# Comparing minibinder variants against a DUF2917 protein

The starting design was a 77-residue minibinder that laid its third and fourth helices against the target, a DUF2917 domain-containing protein from Cyanobacteriota.

Starting design: PSKEEAIRMAEEFFSLIREGKEEEAKELLEYAKRTLDEYLWDPMDSAFDDFEKGEISARDIEDFFQLALNETEILYQ

Target: MQPIRQGDVILLPVPQVEGEKIPHLTLAEGEVTGHKHRITDGKAKLFFKNDTLYLRVYSRTALLAHEEHKAIAVPQGHWMVKIQREYEPEGWRYVAD

Computed backbone of the complex, before any changes:
Amino acid sequence: MQPIRQGDVILLPVPQVEGEKIPHLTLAEGEVTGHKHRITDGKAKLFFKNDTLYLRVYSRTALLAHEEHKAIAVPQGHWMVKIQREYEPEGWRYVAD
Amino acid sequence: PSKEEAIRMAEEFFSLIREGKEEEAKELLEYAKRTLDEYLWDPMDSAFDDFEKGEISARDIEDFFQLALNETEILYQ
Repeated sequence: MQPIRQGDVILLPVPQVEGEKIPHLTLAEGEVTGHKHRITDGKAKLFFKNDTLYLRVYSRTALLAHEEHKAIAVPQGHWMVKIQREYEPEGWRYVAD
Repeated sequence: PSKEEAIRMAEEFFSLIREGKEEEAKELLEYAKRTLDEYLWDPMDSAFDDFEKGEISARDIEDFFQLALNETEILYQ
């Protein structure tokens, strides 16, 4: 299964997710804009452990949406969420808790 | 539980959800939480939460079930 990208958010396929369940579906939020990478369709949950965010998709696909990027279908499975922070050190962060 | 027993639990659980048998499904889920690895019962627990809220479709049930079967195959291999 291939990595999936939406802007600075990268989903890497992993064998399983780890950590505590998070009661929301926002993967990242821009500190200035408030724009969110979030799951808006399908069934999914986020998990967090050791500063690492994981996504489990239960439906055949889940829709990853963002105000400034084309929505992307994320296949069923297990994903590690990474944020690529090239030149905005305070612009993006994992949304845990 | 053996692989076959885990599969039967998942089959029975999702059959109960399809039939709207909330109390029976909850009892089986609680048993699954005591006997199966969290990775195996998590799809069942997630489906039950949506079922209680009236937010689960027939397609959702099938998708949750397929995930549970796939995870069972991996963990018992």

Every structure and every effect described here was computed, with nothing measured at the bench.

Helix 3 ran from the target's Gln16 and Val17, past Arg56 and Tyr58, to Lys45 and Lys43. Helix 4 shared the target's Tyr58 and Lys43 and also reached its loop residues Ser59, Arg60 and Gln76. Each variant was made from the best design so far and compared with it, and only improvements were carried forward.

## Helix 4 beside the target's Tyr58 loop

The first variant put valine in place of Asp63, which lay against the target's Ser59 and Arg60 and hydrogen-bonded to the Arg60 backbone. As a result, much of the predicted affinity was lost. The binder could no longer be placed reliably, perhaps because a branched, nonpolar side chain has nothing to offer a loop's exposed backbone.

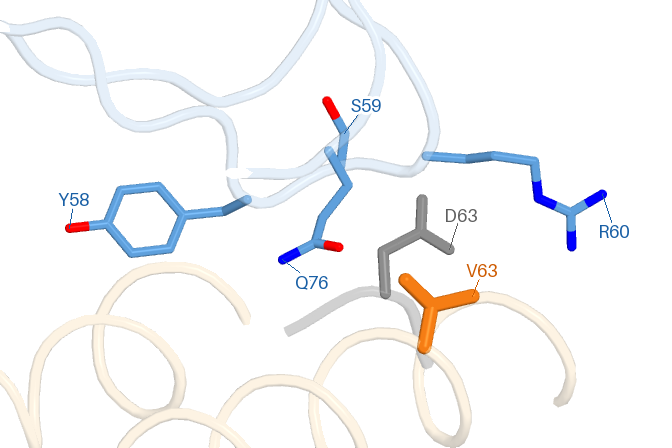
Valine (orange) in place of Asp63 (gray), with the target's Tyr58, Ser59, Arg60 and Gln76 in blue. The close-ups each come from a single predicted structure, whose polar contacts are dashed; the text counts only contacts that most of the models share.

Next came methionine in place of Phe64, whose ring rested on the target's Lys43 and Tyr58. Between this variant and the starting design, neither was predicted to be the better binder. Methionine kept only the Tyr58 contact, suggesting that a flexible hydrophobic chain could do the ring's main job.

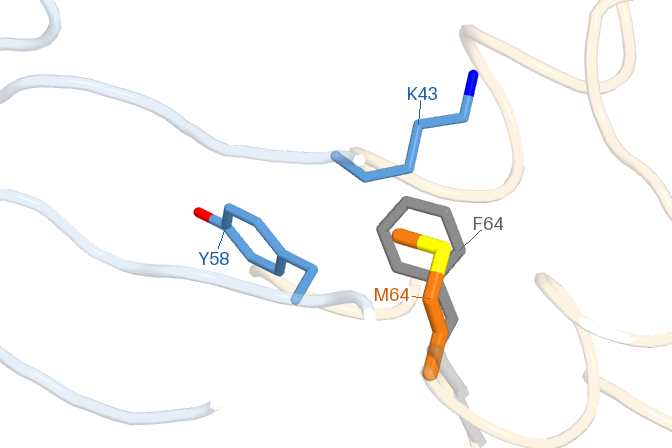
Methionine in place of Phe64, with the target's Lys43 and Tyr58.

## Along helix 3

Asparagine went in place of Tyr39, which touched the target's Gln16 and Val17 and hydrogen-bonded to the Val17 backbone. The computed verdict was a gain, and the mutation was kept. Asn39 retained only a hydrogen bond from its own backbone to the target's Arg56, while the binder's Ser46 switched a hydrogen bond from target Lys45 to Lys21. These contacts did not readily explain the improvement.

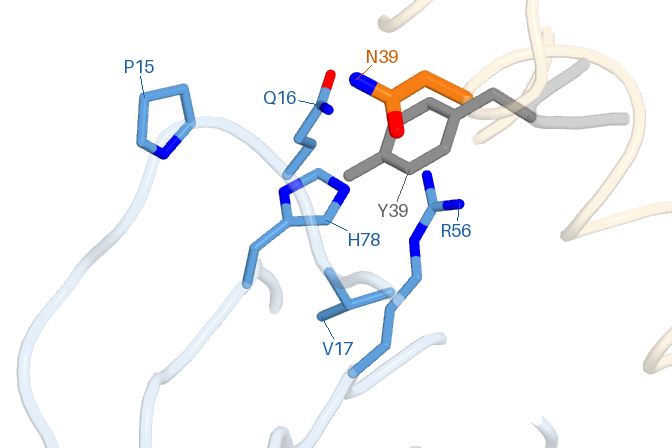
Asparagine in place of Tyr39, with the target's Gln16, Val17 and Arg56.

The binder's Ser46 now hydrogen-bonded to the target's Lys21 and Tyr58. Valine in its place seemed to diminish modelled affinity severely, leaving no dependable binding arrangement. Valine removes the hydroxyl and adds bulk close to the helix, and either could have disturbed a close, polar contact.

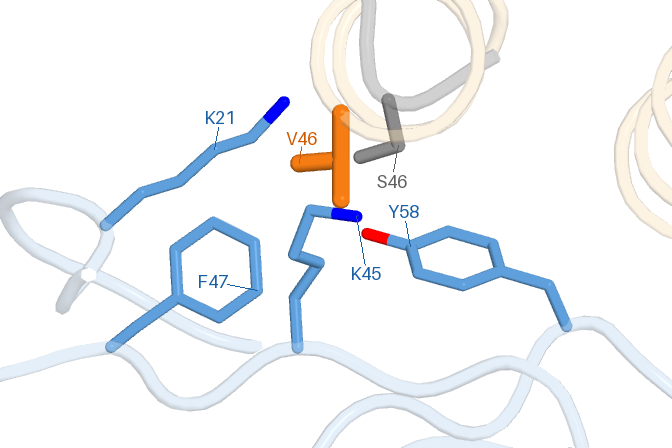
Valine in place of Ser46, overlaid on the earlier pose with the target's Lys21, Lys45, Phe47 and Tyr58.

Another variant had serine in place of Asp50, which formed salt bridges with the target's Lys43 and Lys45. Predicted affinity was lost as a result. Serine only grazed Lys43, and new salt bridges elsewhere, including one from binder Asp45 to target Lys45, apparently could not replace an acid positioned to meet both lysines.

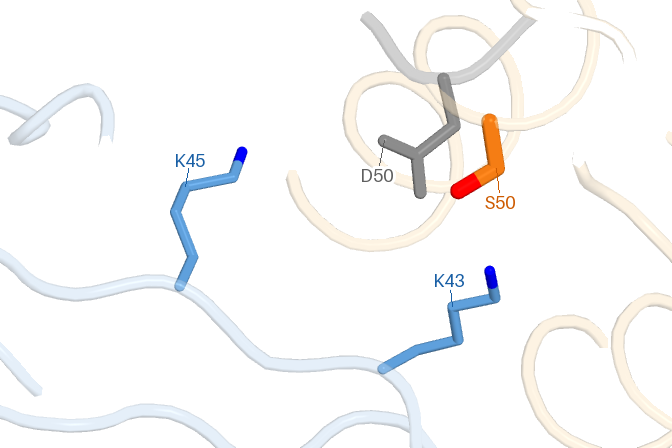
Serine in place of Asp50, with the target's Lys43 and Lys45.

## Acidic residues around the target's Tyr58

Tyrosine was tried in place of Asp63, which by now only brushed the target's Tyr58, Ser59 and Arg60. Of the two designs, the best so far was predicted to be the better binder by a wide margin. The variant had no well-defined placement, possibly because the large ring did not fit beside the loop.

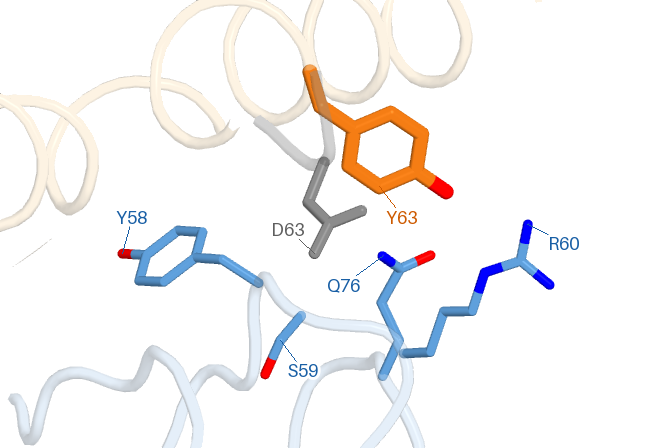
Tyrosine in place of Asp63, overlaid on the earlier pose with the target's Tyr58, Ser59, Arg60 and Gln76.

Threonine in place of Asp63 altered the same light contact. The computed verdict was a loss, though milder than with tyrosine. Threonine leaned on the target's Ser59, while the binder's Asp42 and Ser46 lost their bonds to target Lys21. Its hydroxyl may have suited the polar loop while its branched shape did not.

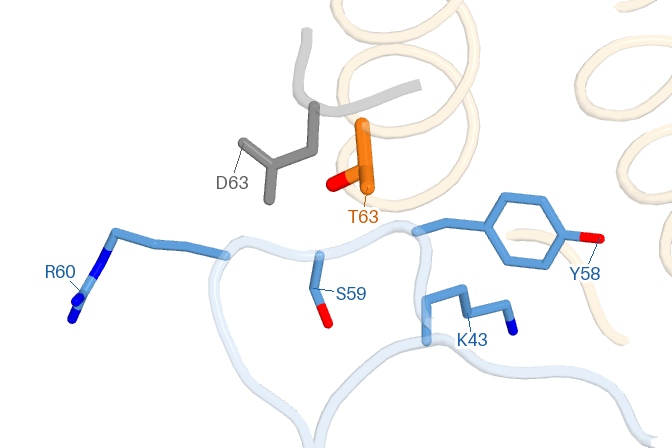
Threonine in place of Asp63, with the target's Lys43, Tyr58, Ser59 and Arg60.

Methionine in place of Asp63, facing that same loop, seemed to diminish predicted affinity sharply. No convincing complex emerged. Since methionine is flexible and unbranched, branching could not be the whole problem here, and polarity and size probably mattered too.

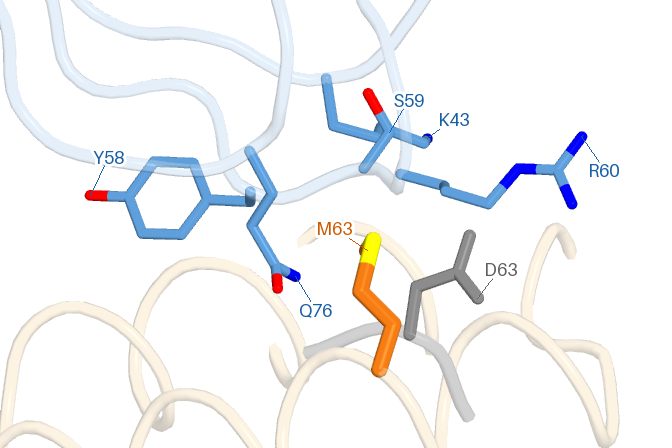
Methionine in place of Asp63, with the target's Tyr58, Ser59, Arg60 and Gln76.

On helix 3, leucine went in place of Asp42, which formed salt bridges with the target's Lys21 and Arg56, touched Phe47 and hydrogen-bonded to Tyr58. A great deal of predicted affinity was lost, and the binder's position became uncertain. Leucine has roughly aspartate's shape, so the missing charge and hydrogen bonding were the likely cause.

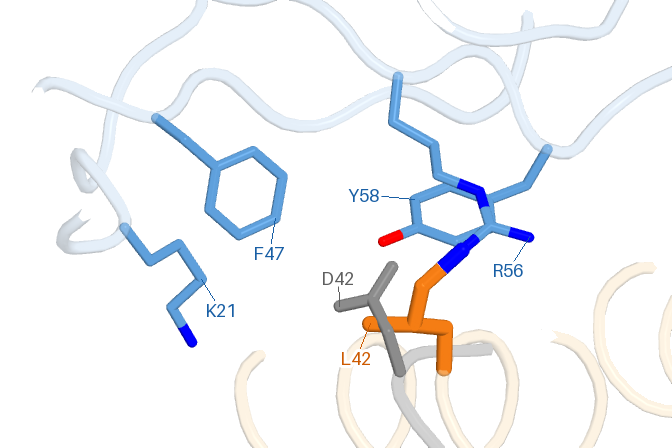
Leucine in place of Asp42, with the target's Lys21, Phe47, Arg56 and Tyr58.

## Outside the contact face

Lysine was put in place of Phe65, a helix 4 residue with no consistent target contact. Of this variant and the best design so far, the variant was predicted to bind far better, and Lys65 was carried forward. The lysine made no lasting contact either, but the binder's Asn39 now touched target Gln16 and hydrogen-bonded to Arg56 through its side chain. The effect was presumably indirect, perhaps through how the helices settled together.

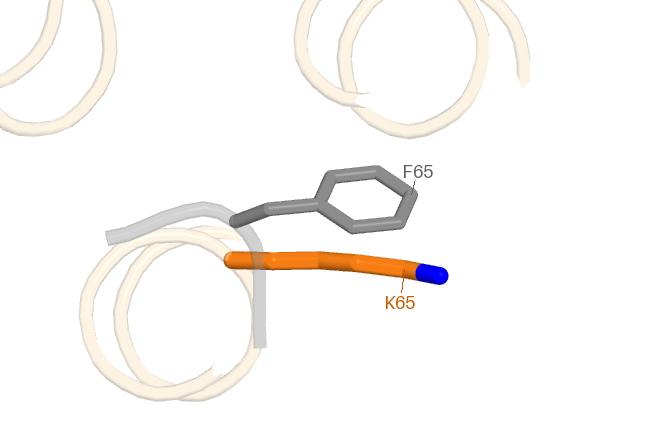
Lysine in place of Phe65, with no target residue near enough to show.

Glutamate in place of Asp45 lengthened a helix 3 side chain that also lacked a regular partner. The computed verdict was neutral. Glutamate found no partner either, so the same charge with extra reach apparently changed little.

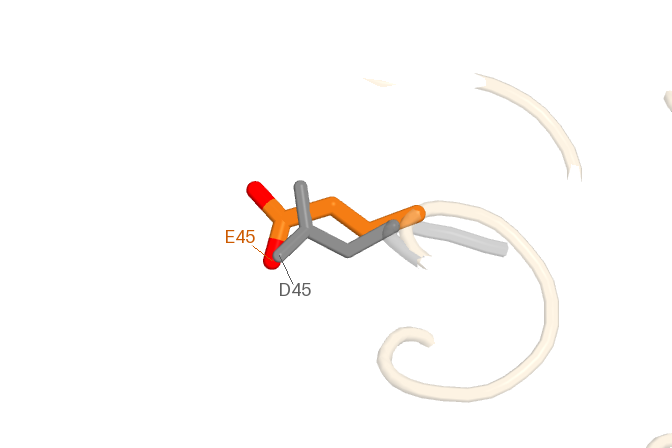
Glutamate in place of Asp45, with no target residue near enough to show.

## Facing the target's His78 and Arg56 strands

The binder's Glu71 lay against the target's His78 and hydrogen-bonded to it. Threonine in its place seemed to enhance predicted affinity and joined the best design so far. Thr71 still touched His78, without the hydrogen bond. Elsewhere, binder Glu38 gained a salt bridge to target Arg56, binder Asn39 bonded to the target's Val17 backbone, and binder Ile74 met target Pro15. The shorter side chain may have let this end sit closer, at the cost of some contact with target Lys43.

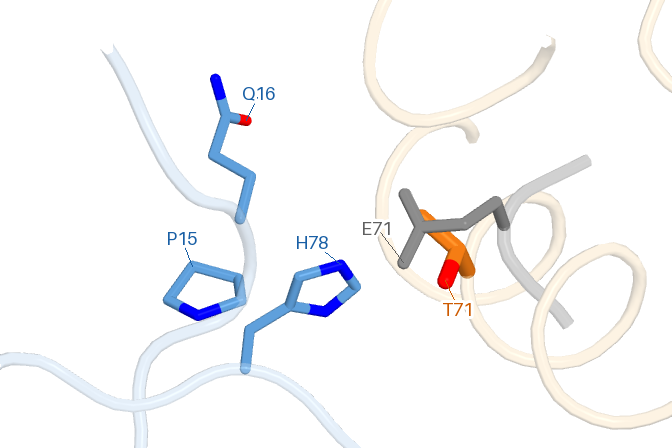
Threonine in place of Glu71, with the target's Pro15, Gln16 and His78.

Asparagine then went in place of Leu67, which rested on the target's Arg56, Tyr58 and Gln76. Modelled affinity was neither gained nor lost. Asn67 still touched Tyr58 and Gln76 and hydrogen-bonded to Arg56, but the binder's Glu38 and Asn39 lost their side-chain bonds to that arginine. It looked like an even exchange of partners.

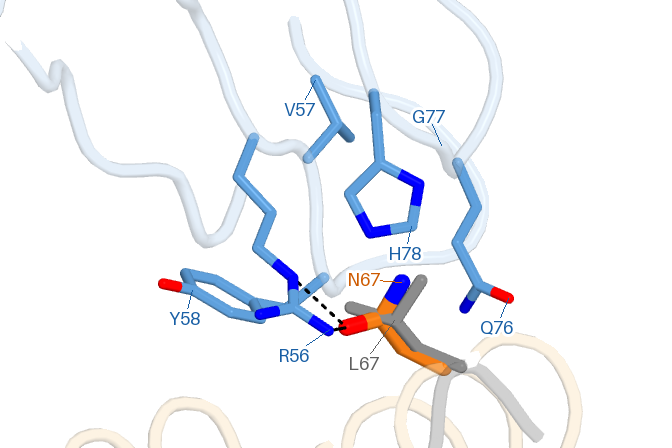
Asparagine in place of Leu67, with the target's Arg56, Tyr58, Gln76 and His78.

Serine in place of Glu38 changed a residue that formed a salt bridge with the target's Arg56. Neither the variant nor the best design so far came out as the better predicted binder. Serine had no stable contact, so the bridge appeared dispensable, perhaps because the binder's Asp42 already paired with that arginine.

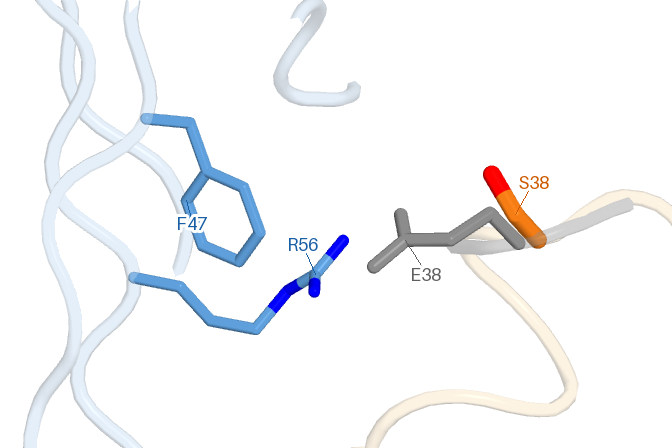
Serine in place of Glu38, with the target's Phe47 and Arg56.

## The target's loop from Tyr58 to Arg60

Asparagine was tried in place of Asp63, which in this design touched the target's Ser59 and again hydrogen-bonded to the Arg60 backbone. The computed verdict was neutral. Asn63 lost that bond but kept the Ser59 contact and a backbone hydrogen bond to target Gln76. Although the earlier substitutions had different backgrounds, together they suggested that a compact, polar, aspartate-like shape mattered more than charge.

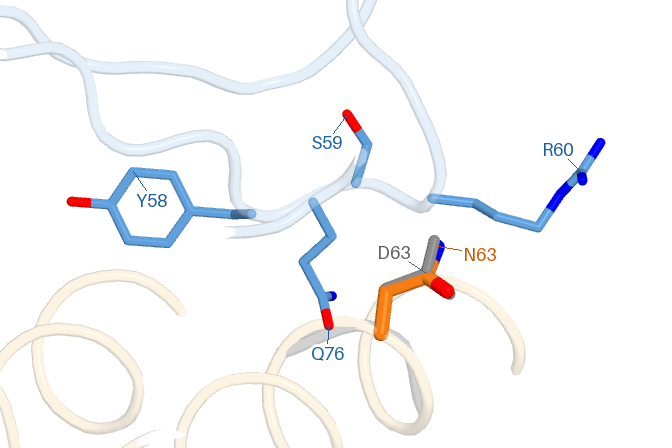
Asparagine in place of Asp63, with the target's Tyr58, Ser59, Arg60 and Gln76.

The binder's Arg59 sat near another positive charge, the target's Arg60. Phenylalanine in place of Arg59 seemed to leave predicted affinity intact. The ring made no persistent contact, while the binder's Asp63 and Gln66 picked up bonds to Arg60. The repulsion may have been weak to begin with, as is common between solvated charges.

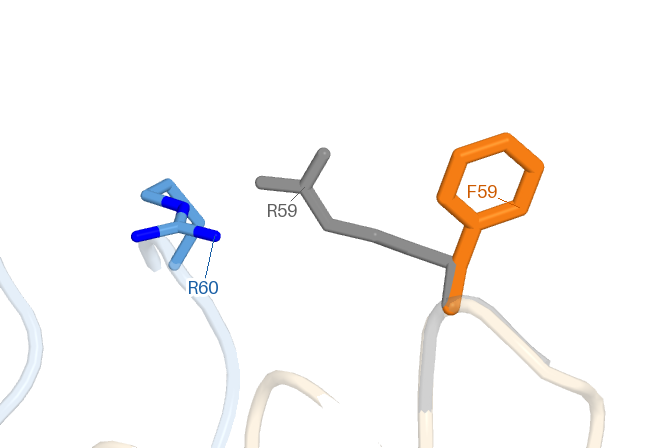
Phenylalanine in place of Arg59, with the target's Arg60.

Tyrosine in place of Phe64 added a hydroxyl to the ring lying on the target's Lys43 and Tyr58. No predicted affinity was gained or lost as a result. Both contacts survived, and, as with methionine, a sizeable hydrophobic surface appeared sufficient.

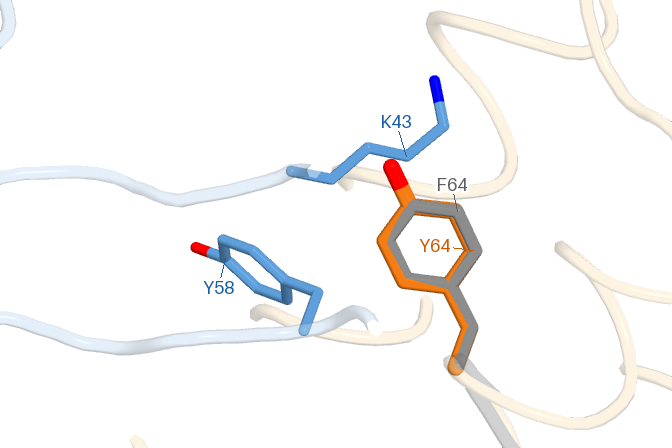
Tyrosine in place of Phe64, with the target's Lys43 and Tyr58.

## Helix 3 beside the target's Arg56

Leucine went in place of Asn39, which touched the target's Gln16 and hydrogen-bonded to Arg56 and the Val17 backbone. Of the two designs, the best so far was expected to bind far better. Leucine kept only the Gln16 contact, and the binder's Thr71 parted from target His78. Both asparagine and the original tyrosine can form side-chain hydrogen bonds, so leucine's inability to do so probably mattered.

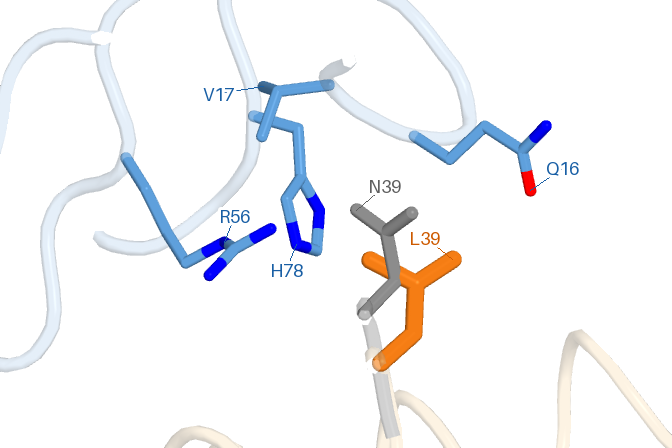
Leucine in place of Asn39, with the target's Gln16, Val17, Arg56 and His78.

Glutamate was put in place of Asp42, which now formed salt bridges with the target's Lys45 and Arg56 and hydrogen-bonded to Tyr58. The computed verdict was neutral. Glutamate preserved those interactions and also reached target Phe47, although binder Glu38 lost its salt bridge. Set beside leucine at position 42, this suggested that the carboxylate counted more than its exact reach.

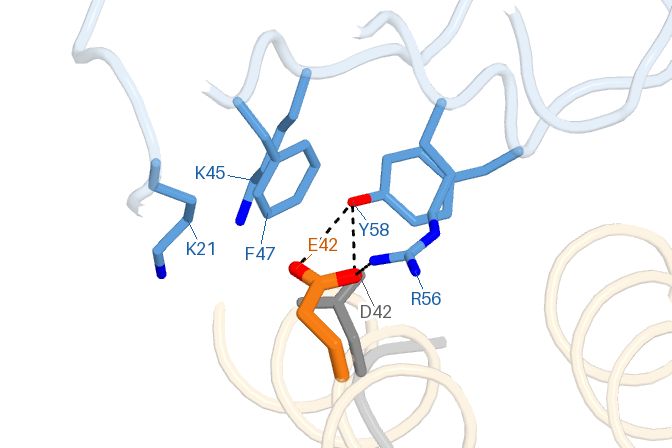
Glutamate in place of Asp42, with the target's Lys45, Phe47, Arg56 and Tyr58.

## The interface as a whole

The best design overall carried asparagine in place of Tyr39, lysine in place of Phe65 and threonine in place of Glu71. It was predicted to bind far better than the start, with a confidently modelled interface.

Final design: PSKEEAIRMAEEFFSLIREGKEEEAKELLEYAKRTLDENLWDPMDSAFDDFEKGEISARDIEDFKQLALNTTEILYQ

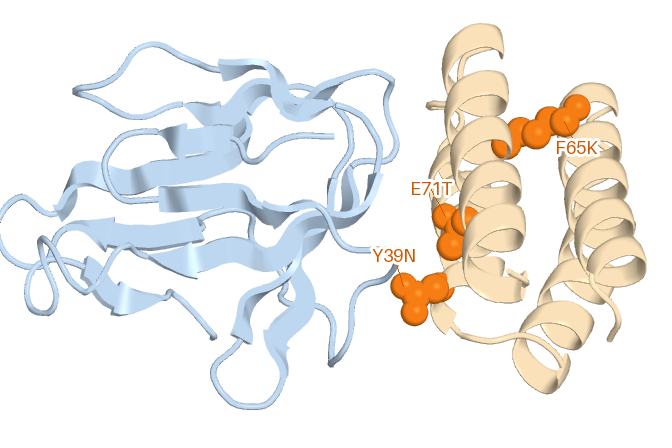
The whole final complex, with the target in pale blue, the binder in pale orange and the side chains that differ from the start as orange spheres.

The predictions favored a polar, acidic helix 3 against the target's Lys43, Lys45, Arg56 and Tyr58. On the binder, that meant aspartate or glutamate at 42, an acid at 50, a small hydroxyl side chain at 46 and a hydrogen-bonding residue at 39, where asparagine did best.

On helix 4, they favored aspartate or asparagine at 63 and threonine over glutamate at 71. Position 64 accepted phenylalanine, tyrosine or methionine against the target's Tyr58, and position 67 accepted leucine or asparagine. Lysine was strongly preferred to phenylalanine at 65 despite lying off the interface, whereas the mutations at 38, 45 and 59 made little difference.

The changes to avoid, by these predictions, were aliphatic side chains at binder positions 39, 42 and 46, loss of the charge at 50, and bulky or beta-branched residues at 63. Every large predicted loss came from replacing a small polar side chain at the interface with a more hydrophobic one.